# Antibody Fv substitutions against a DUF2442 domain-containing protein

The target is a DUF2442 domain-containing protein from Bacteroidota.

Target sequence: MYLSIKEVQPQNNFQLLLIYNNGEKRLFDMAPYLETGLFRELKDKNIFRTVKPSFDTIEWSNEADIDPEILYKNSVKIN

Starting Fv, numbered sequentially along each chain: VH: EVQLVQSGPELKKPGASVKVSCKASGYTFTYYGINWVRQAPGQGLEWMGWIRTSSGKTTYADDFKGRFVFSLDTSVSTAYLQISSLKAEDTAVYYCERPSIFPNWGQGTLVTVSS VL: DIQVTQSPSSLSASVGDRVTITCITSTDIGYFLNWYQQKPGKVPKLLISGATVLIPGVPSRFSGSGSGTDFTLTISSLQPEDVATYYCLQDYDDVSTFGQGTKVEIK

Predicted structure:
Amino acid sequence: MYLSIKEVQPQNNFQLLLIYNNGEKRLFDMAPYLETGLFRELKDKNIFRTVKPSFDTIEWSNEADIDPEILYKNSVKIN
Amino acid sequence: EVQLVQSGPELKKPGASVKVSCKASGYTFTYYGINWVRQAPGQGLEWMGWIRTSSGKTTYADDFKGRFVFSLDTSVSTAYLQISSLKAEDTAVYYCERPSIFPNWGQGTLVTVSS
Amino acid sequence: DIQVTQSPSSLSASVGDRVTITCITSTDIGYFLNWYQQKPGKVPKLLISGATVLIPGVPSRFSGSGSGTDFTLTISSLQPEDVATYYCLQDYDDVSTFGQGTKVEIK
């Protein structure tokens, strides 16, 4: 089974709950990224909350996405 | 290590003003907003509002629109709460908080208002 | 501002009891509700984020449930160190709101 994101849930304070297909749950902190490129638009909660799984990562309605390796390595396991 | 260190306790008379400081360290200050929370003695927590440290934009809860002003000095990574025209009911501990999955709270600043 | 009603205001239970605390919001906030624990003389500690997400380091006897307007914090087996006041916080829009708090004591 390839490790992929089954579900992503926006959380408060620009955090993301990532649920992987192996059942692993992780919290990813977007706050450090919000000053760069397309991510600056995610400070708008209406855009931030559009996040969804896309291929091997996540994507927002403004077409921003994150390197799937960064997403996993820089998140904190919670289960 | 993320830390929020607040200024010391204040004893004030009604009608005076007070400015509470909250100095942040251990992270990039402009990446996270600062919440302000009040707790009167023996009472519950009250969310007062927050300031976006990247822009200085403020949001206040309804009960705190008026005499309560949030501000920043980003050159010293410090947030401020100023309360004007102090009233006895302003007596409380005031906390600053950096919201996160691991939120950090200042130690609280007791402001006492008595005649 | 979104109103939050927390109940009960206090409770007393024995060690090992299951404890539930409820928060009800005036409007649908999805899952954007946090739970905090505050012991006397201490700063609040985040237990549950986003209604259901247990923060790393928090004992597994704590759990959160609910979405929309009705939310519950459960302590599956109350321990002496759980004596504290518990608060929910709605964090849906730009203005957040604490519930009134629930003081938990041991009989």

All structures and binding effects described here are computed, and experiments would be required to confirm them.

## Heavy-chain Y32W

Heavy-chain Tyr32, in CDR-H1, hydrogen-bonds to target Asp29 and packs against Asp29 and Ala31. With tryptophan in its place, predicted binding is greatly improved, and this design becomes the parent sequence.

Trp32 keeps these contacts and also reaches target Pro32. Elsewhere, the heavy-chain Ser100 backbone gains a hydrogen bond to target Gln15, while light-chain Tyr92 stops packing against target Arg49. The indole probably suits this site because it offers a broader surface while still donating a hydrogen bond.

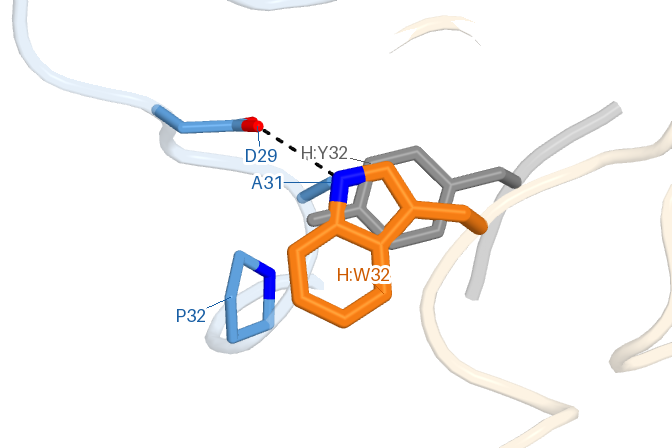
Heavy-chain Y32W with target Asp29, Ala31 and Pro32; close-ups show the old side chain in gray, the new one in orange and target residues in blue. In every panel, a dashed line is a polar contact in that particular model; some don't hold up in repeat predictions, and the text doesn't count them.

## Heavy-chain Y31D

Y31D replaces the neighboring CDR-H1 tyrosine, which rests against target Pro32 and Glu35. The predicted effect is strongly negative, and Tyr31 is kept.

The complex cannot be modelled with confidence. Aspartate lacks a ring to cover the proline and would bring negative charge near Glu35, either of which could be costly.

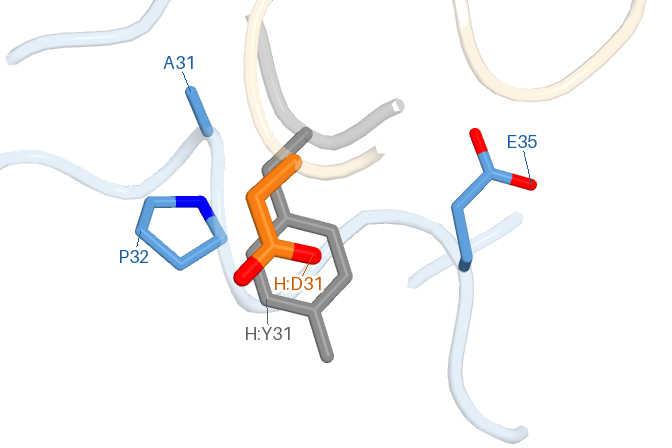
Heavy-chain Y31D with target Ala31, Pro32 and Glu35.

## Light-chain Y92W

In CDR-L3, light-chain Tyr92 contacts target Arg49 through a backbone hydrogen bond. Substituting tryptophan leaves predicted binding essentially unchanged, so the parent sequence stands.

Trp92 preserves the bond and packs against Arg49. Aromatic rings often pair well with arginine, but the added contact brings no evident benefit in this design.

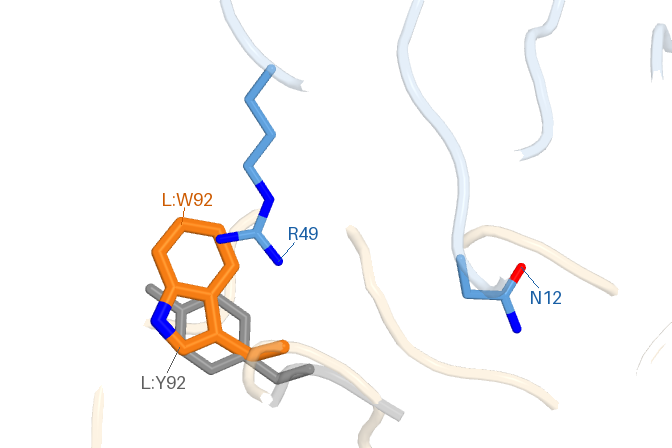
Light-chain Y92W with target Asn12 and Arg49.

## Heavy-chain S54G

Heavy-chain Ser54, in CDR-H2, hydrogen-bonds to Glu35 in a target loop. When it becomes glycine, predicted binding is reduced, and the substitution is dropped.

Gly54 has no consistent contact with the target. Losing the hydroxyl that pairs with the carboxylate is the likely cause, perhaps along with greater flexibility in the binder loop.

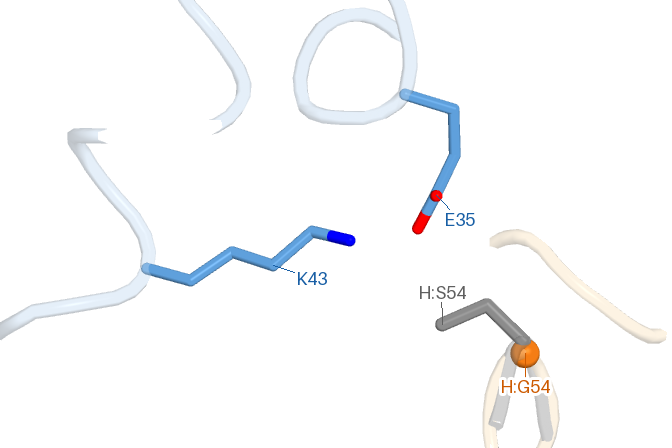
Heavy-chain S54G with target Glu35 and Lys43.

## Light-chain D91E

D91E lengthens an acidic CDR-L3 residue that packs against target Asn12 and bonds to it through the backbone. The predicted effect is about neutral, and Asp91 stays.

Glu91 still packs against Asn12 and hydrogen-bonds to target Asn12 and Asn13, while light-chain Tyr92 regains its packing on target Arg49. The site seems to accommodate either acid, with the longer one's new bonding perhaps offset by its flexibility.

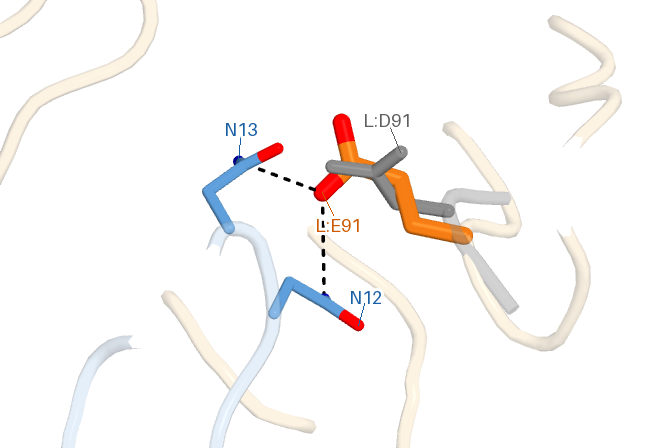
Light-chain D91E with target Asn12 and Asn13.

## Light-chain D91Y

The same light-chain Asp91, lying against target Asn12, is changed to tyrosine. Predicted binding is sharply reduced, and the parent sequence is retained.

No reliable binding arrangement emerges. Since glutamate is tolerated, the likely problem is the bulky ring, the missing charge, or both, in this polar part of the interface.

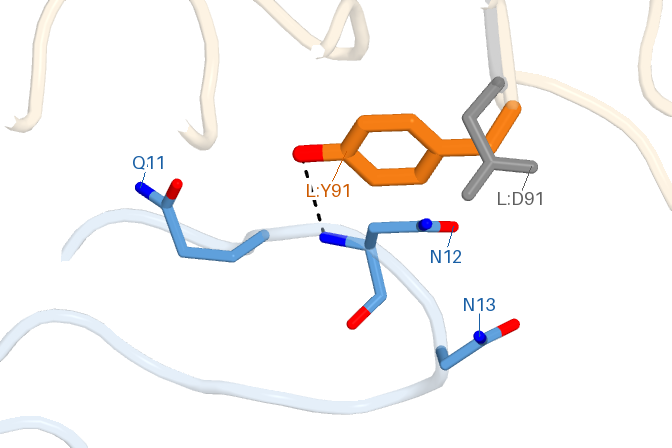
Light-chain D91Y with target Gln11, Asn12 and Asn13.

## Heavy-chain S54K

S54K puts lysine in place of the heavy-chain serine that hydrogen-bonds to target Glu35. The predicted effect is negative, so Ser54 remains.

Lys54 lies against Glu35 without forming a hydrogen bond or salt bridge, although light-chain Tyr92 recovers its packing on target Arg49. Together with the glycine result, this suggests that a short, well-placed donor matters more here than an opposite charge.

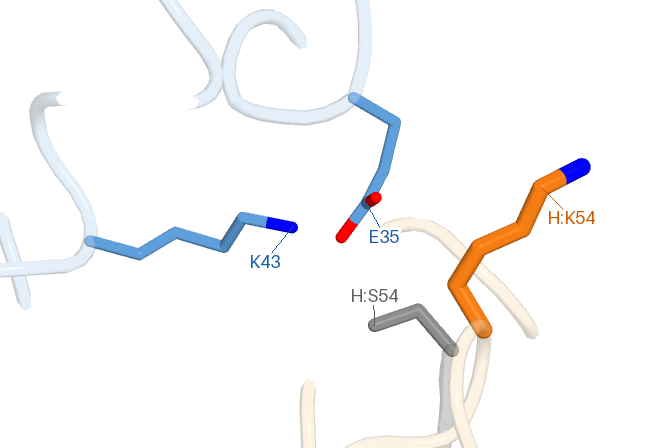
Heavy-chain S54K with target Glu35 and Lys43.

## Heavy-chain Y31P

Proline replaces heavy-chain Tyr31, whose ring contacts target Pro32 and Glu35. A large reduction in predicted binding follows, and the design is set aside.

The position of the Fv on the target becomes uncertain. Proline may distort CDR-H1, but aspartate fares poorly too, so loss of the aromatic ring is the simplest shared explanation.

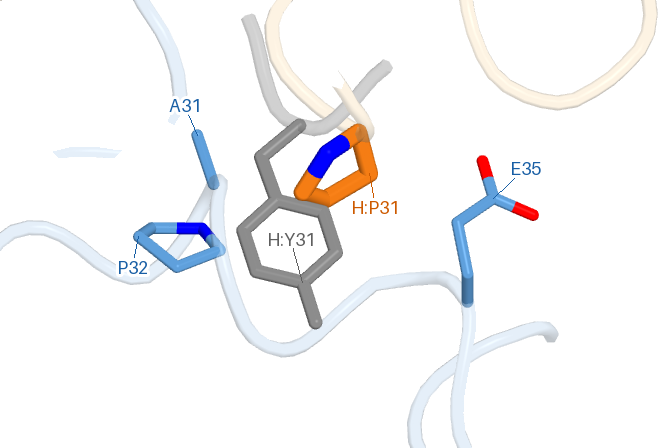
Heavy-chain Y31P with target Ala31, Pro32 and Glu35.

## Heavy-chain R52Y

Heavy-chain Arg52, in CDR-H2, only grazes target Phe14 and Lys43. With tyrosine here, predicted binding is effectively unchanged, and the parent sequence keeps its arginine.

Tyr52 packs against Lys43. That such different side chains perform alike suggests this position contributes little.

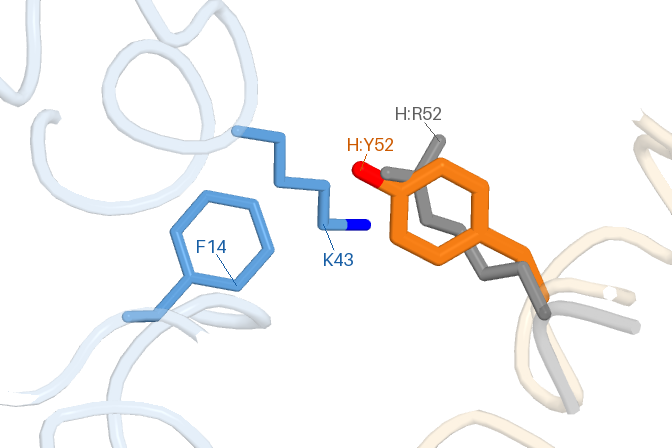
Heavy-chain R52Y with target Phe14 and Lys43.

## Heavy-chain I101E

In CDR-H3, heavy-chain Ile101 sits against Gln15, Leu27, Phe28 and Asp29 on the target's strands. Changing it to glutamate has a strongly negative predicted effect, and Ile101 is kept.

The variant yields no trustworthy model of the complex. A carboxylate would probably be poorly solvated against this partly nonpolar surface and repelled by Asp29.

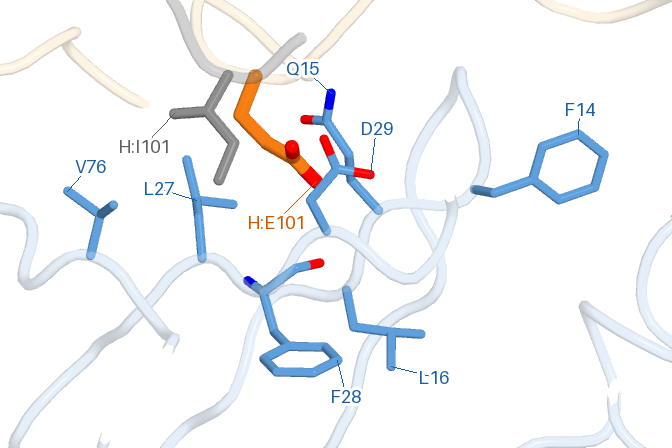
Heavy-chain I101E, overlaid on the parent's pose, with target Phe14, Gln15, Leu16, Leu27, Phe28, Asp29 and Val76.

## Light-chain D93S

Light-chain Asp93, in CDR-L3, makes a backbone hydrogen bond to Lys45 in a target helix. Predicted binding is about the same with serine, which is not carried forward.

Ser93 makes the same bond, and light-chain Tyr92 again packs against target Arg49. The negative charge appears dispensable, consistent with a contact made by the main chain.

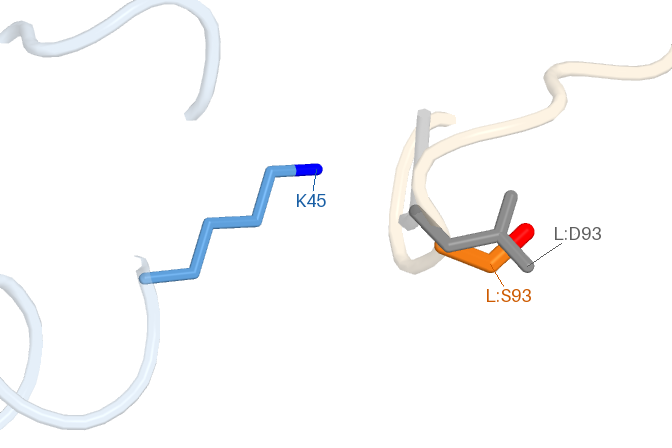
Light-chain D93S with target Lys45.

## Heavy-chain I101Y

Tyrosine is substituted for heavy-chain Ile101, which covers target Gln15, Leu27, Phe28 and Asp29. Predicted binding is greatly reduced, leaving the parent sequence in place.

The binding mode is no longer well defined. Tyrosine is uncharged and largely nonpolar, so this result and the glutamate one suggest that the site needs isoleucine's compact shape as well as its hydrophobicity.

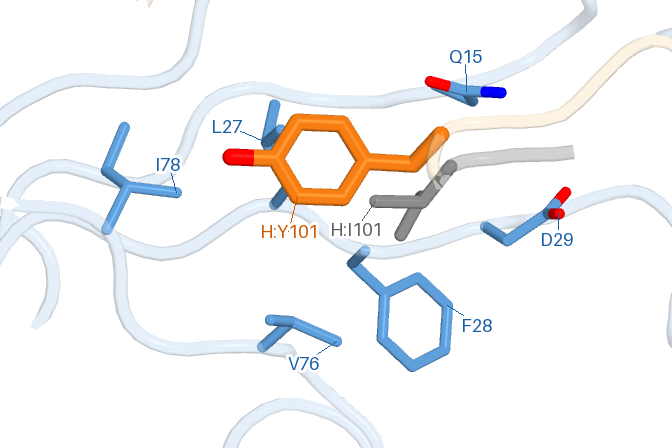
Heavy-chain I101Y, overlaid on the parent's pose, with target Gln15, Leu27, Phe28, Asp29, Val76 and Ile78.

## Light-chain N34D

Light-chain Asn34, in CDR-L1, hydrogen-bonds to target Asn12 in the starting design but makes only marginal contact in the parent sequence. With aspartate, predicted binding is improved, and N34D joins heavy-chain Y32W in the new parent sequence.

Asp34 hydrogen-bonds to Asn12, probably because a carboxylate is a stronger acceptor than the similarly sized amide. Light-chain Tyr92 also packs against target Arg49, but that contact appears in unimproved designs too and is unlikely to explain the gain.

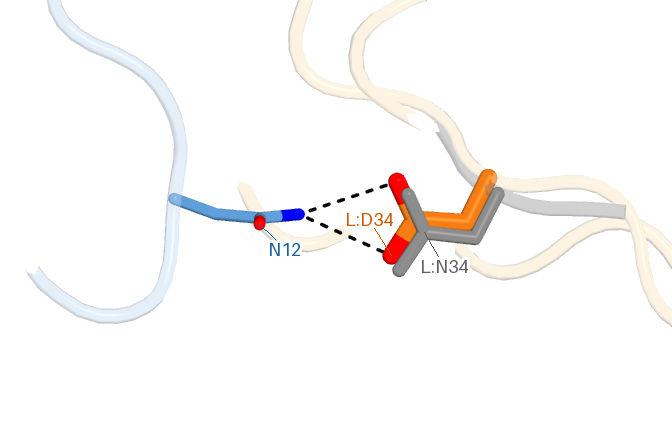
Light-chain N34D with target Asn12.

## Heavy-chain W32Y

W32Y restores tyrosine at the heavy-chain position where tryptophan hydrogen-bonds to target Asp29 and packs against Asp29, Ala31 and Pro32. The predicted effect is large and negative, so Trp32 stays.

Tyr32 touches the same residues, including Pro32, so reaching that proline cannot alone explain tryptophan's advantage. The losses lie in CDR-H3, where the heavy-chain Ser100 backbone releases target Gln15 and heavy-chain Phe102 leaves target Val76. The larger ring may therefore help to seat the adjacent loop.

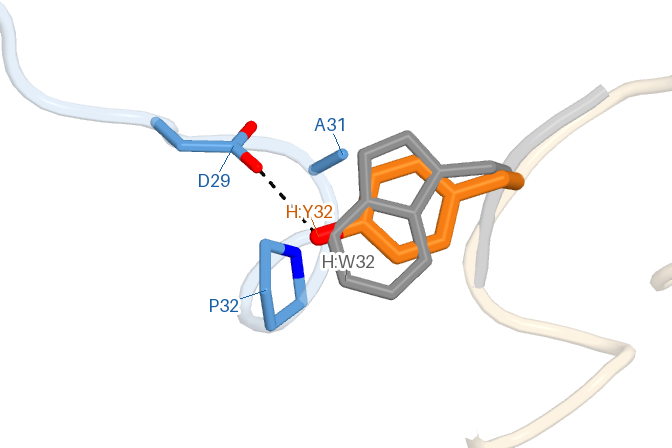
Heavy-chain W32Y with target Asp29, Ala31 and Pro32.

## Heavy-chain P99S

Heavy-chain Pro99, in CDR-H3, packs against Asn13 in a target loop. Serine at this position markedly reduces predicted binding and is not adopted.

No dependable pose is obtained. Besides contacting Asn13, the proline ring restricts the backbone and probably holds heavy-chain Ser100 and Ile101 in position, which serine could not do as well.

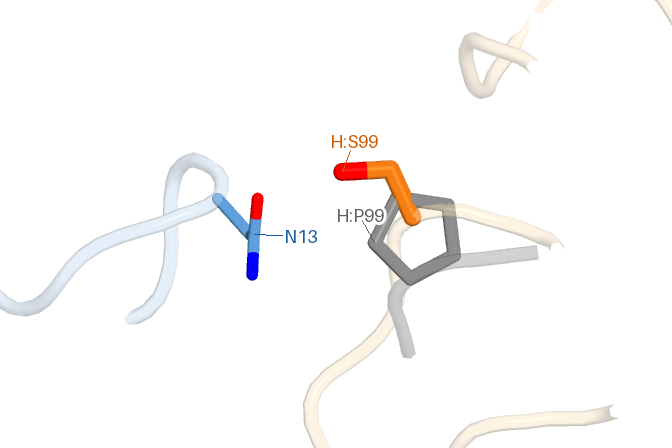
Heavy-chain P99S, overlaid on the parent's pose, with target Asn13.

## Light-chain D93L

D93L places leucine at the light-chain position whose backbone bonds to target Lys45. Predicted binding is reduced, and the parent sequence keeps Asp93.

Leu93 retains the bond, so the contacts do not account for the decline. Given that serine is tolerated, a small polar side chain may suit these surroundings better than a larger hydrophobic one.

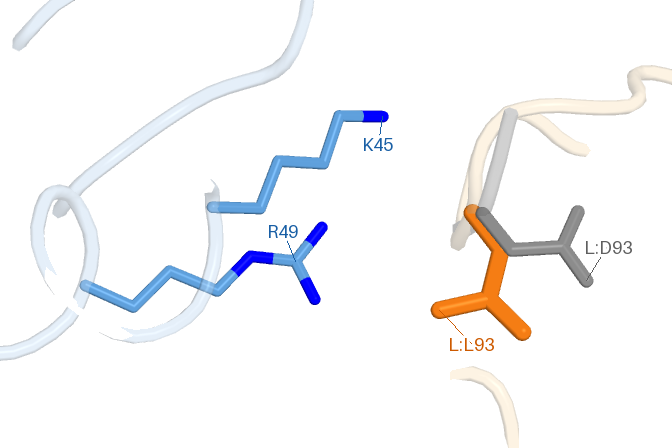
Light-chain D93L with target Lys45 and Arg49.

## Heavy-chain I101Y with light-chain Asp34 present

In the current parent sequence, heavy-chain Ile101 packs against target Gln15, Leu27 and Asp29. Replacing it with tyrosine again has a strongly negative predicted effect, and isoleucine is retained.

As before, the Fv cannot be placed confidently. The same result in both backgrounds supports a local mismatch between the ring and this surface.

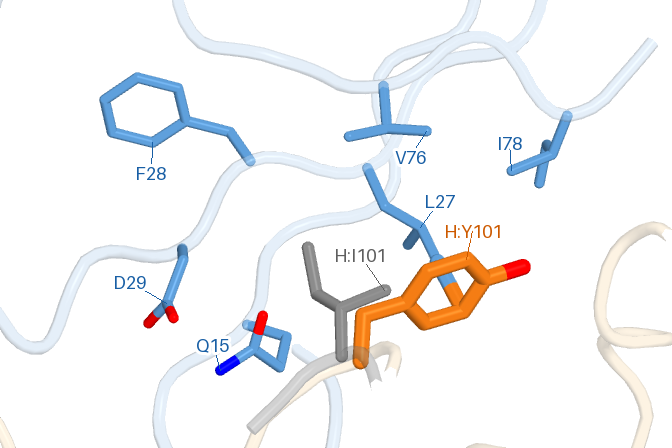
Heavy-chain I101Y with target Gln15, Leu27, Phe28, Asp29, Val76 and Ile78.

## Light-chain Y92W with light-chain Asp34 present

Light-chain Tyr92 now both packs against target Arg49 and bonds to it through the backbone. On substitution with tryptophan, predicted binding is improved, and the design becomes the parent sequence.

Trp92 keeps both interactions while the surrounding interface shifts. Heavy-chain Ile101 gains packing on target Val76, and light-chain Phe32 on target Phe48. Light-chain Tyr31 moves to target Gln9, giving up its packing and hydrogen bond at target Pro10, and heavy-chain Trp32 loses its packing on target Asp29. Because Y92W is neutral before N34D, its benefit may depend on Asp34, although the contacts do not show how.

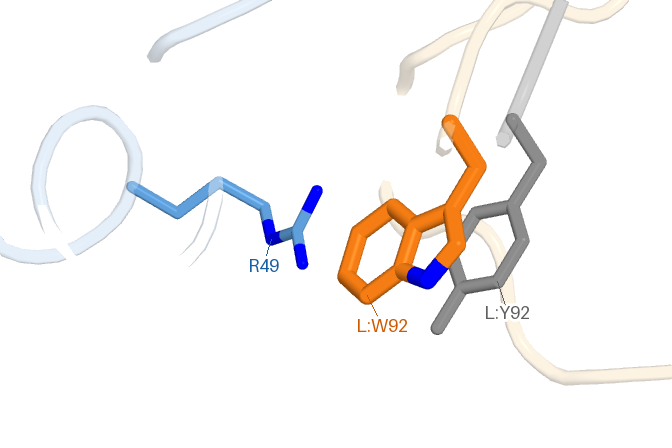
Light-chain Y92W with target Arg49.

## Final design and target preferences

The best design combines heavy-chain Y32W with light-chain N34D and Y92W. Its interface is modelled with confidence, and predicted binding is greatly improved over the starting design.

Final sequence: VH: EVQLVQSGPELKKPGASVKVSCKASGYTFTYWGINWVRQAPGQGLEWMGWIRTSSGKTTYADDFKGRFVFSLDTSVSTAYLQISSLKAEDTAVYYCERPSIFPNWGQGTLVTVSS VL: DIQVTQSPSSLSASVGDRVTITCITSTDIGYFLDWYQQKPGKVPKLLISGATVLIPGVPSRFSGSGSGTDFTLTISSLQPEDVATYYCLQDWDDVSTFGQGTKVEIK

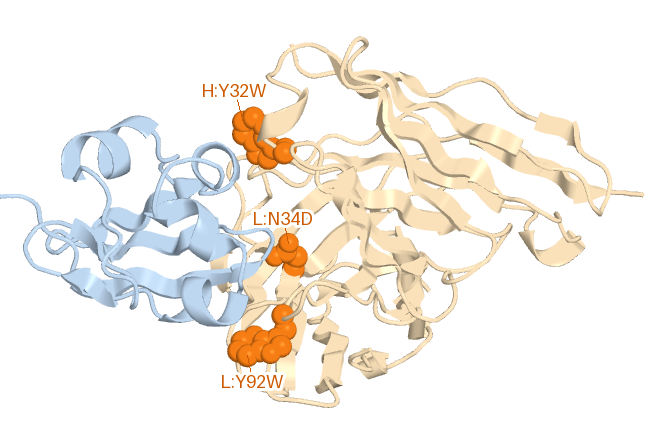
The final complex, with the target in pale blue, the binder in pale orange and side chains that differ from the start as orange spheres.

On the heavy chain, the predictions favor aromatic residues against the target surface from Asp29 to Pro32: tyrosine at position 31 and tryptophan at 32. They also favor the short hydroxyl of Ser54 for target Glu35, the rigid Pro99 beside target Asn13, and the compact, hydrophobic Ile101 against target Gln15, Leu27 and Phe28. Position 52 accepts either arginine or tyrosine.

On the light chain, the predictions favor acidic residues around target Asn12, with aspartate at 34 and either aspartate or glutamate at 91. In the final model, Asp91 also forms a salt bridge with target Lys45. Tryptophan at 92 is preferred against target Arg49 once Asp34 is present, while position 93 binds through its backbone and accepts aspartate or serine.

The predictions most strongly disfavor replacing heavy-chain Tyr31 with aspartate or proline, Trp32 with tyrosine, Pro99 with serine, or Ile101 with glutamate or tyrosine, as well as placing tyrosine at light-chain 91. Glycine or lysine at heavy-chain 54 and leucine at light-chain 93 carry smaller predicted costs and are also best avoided.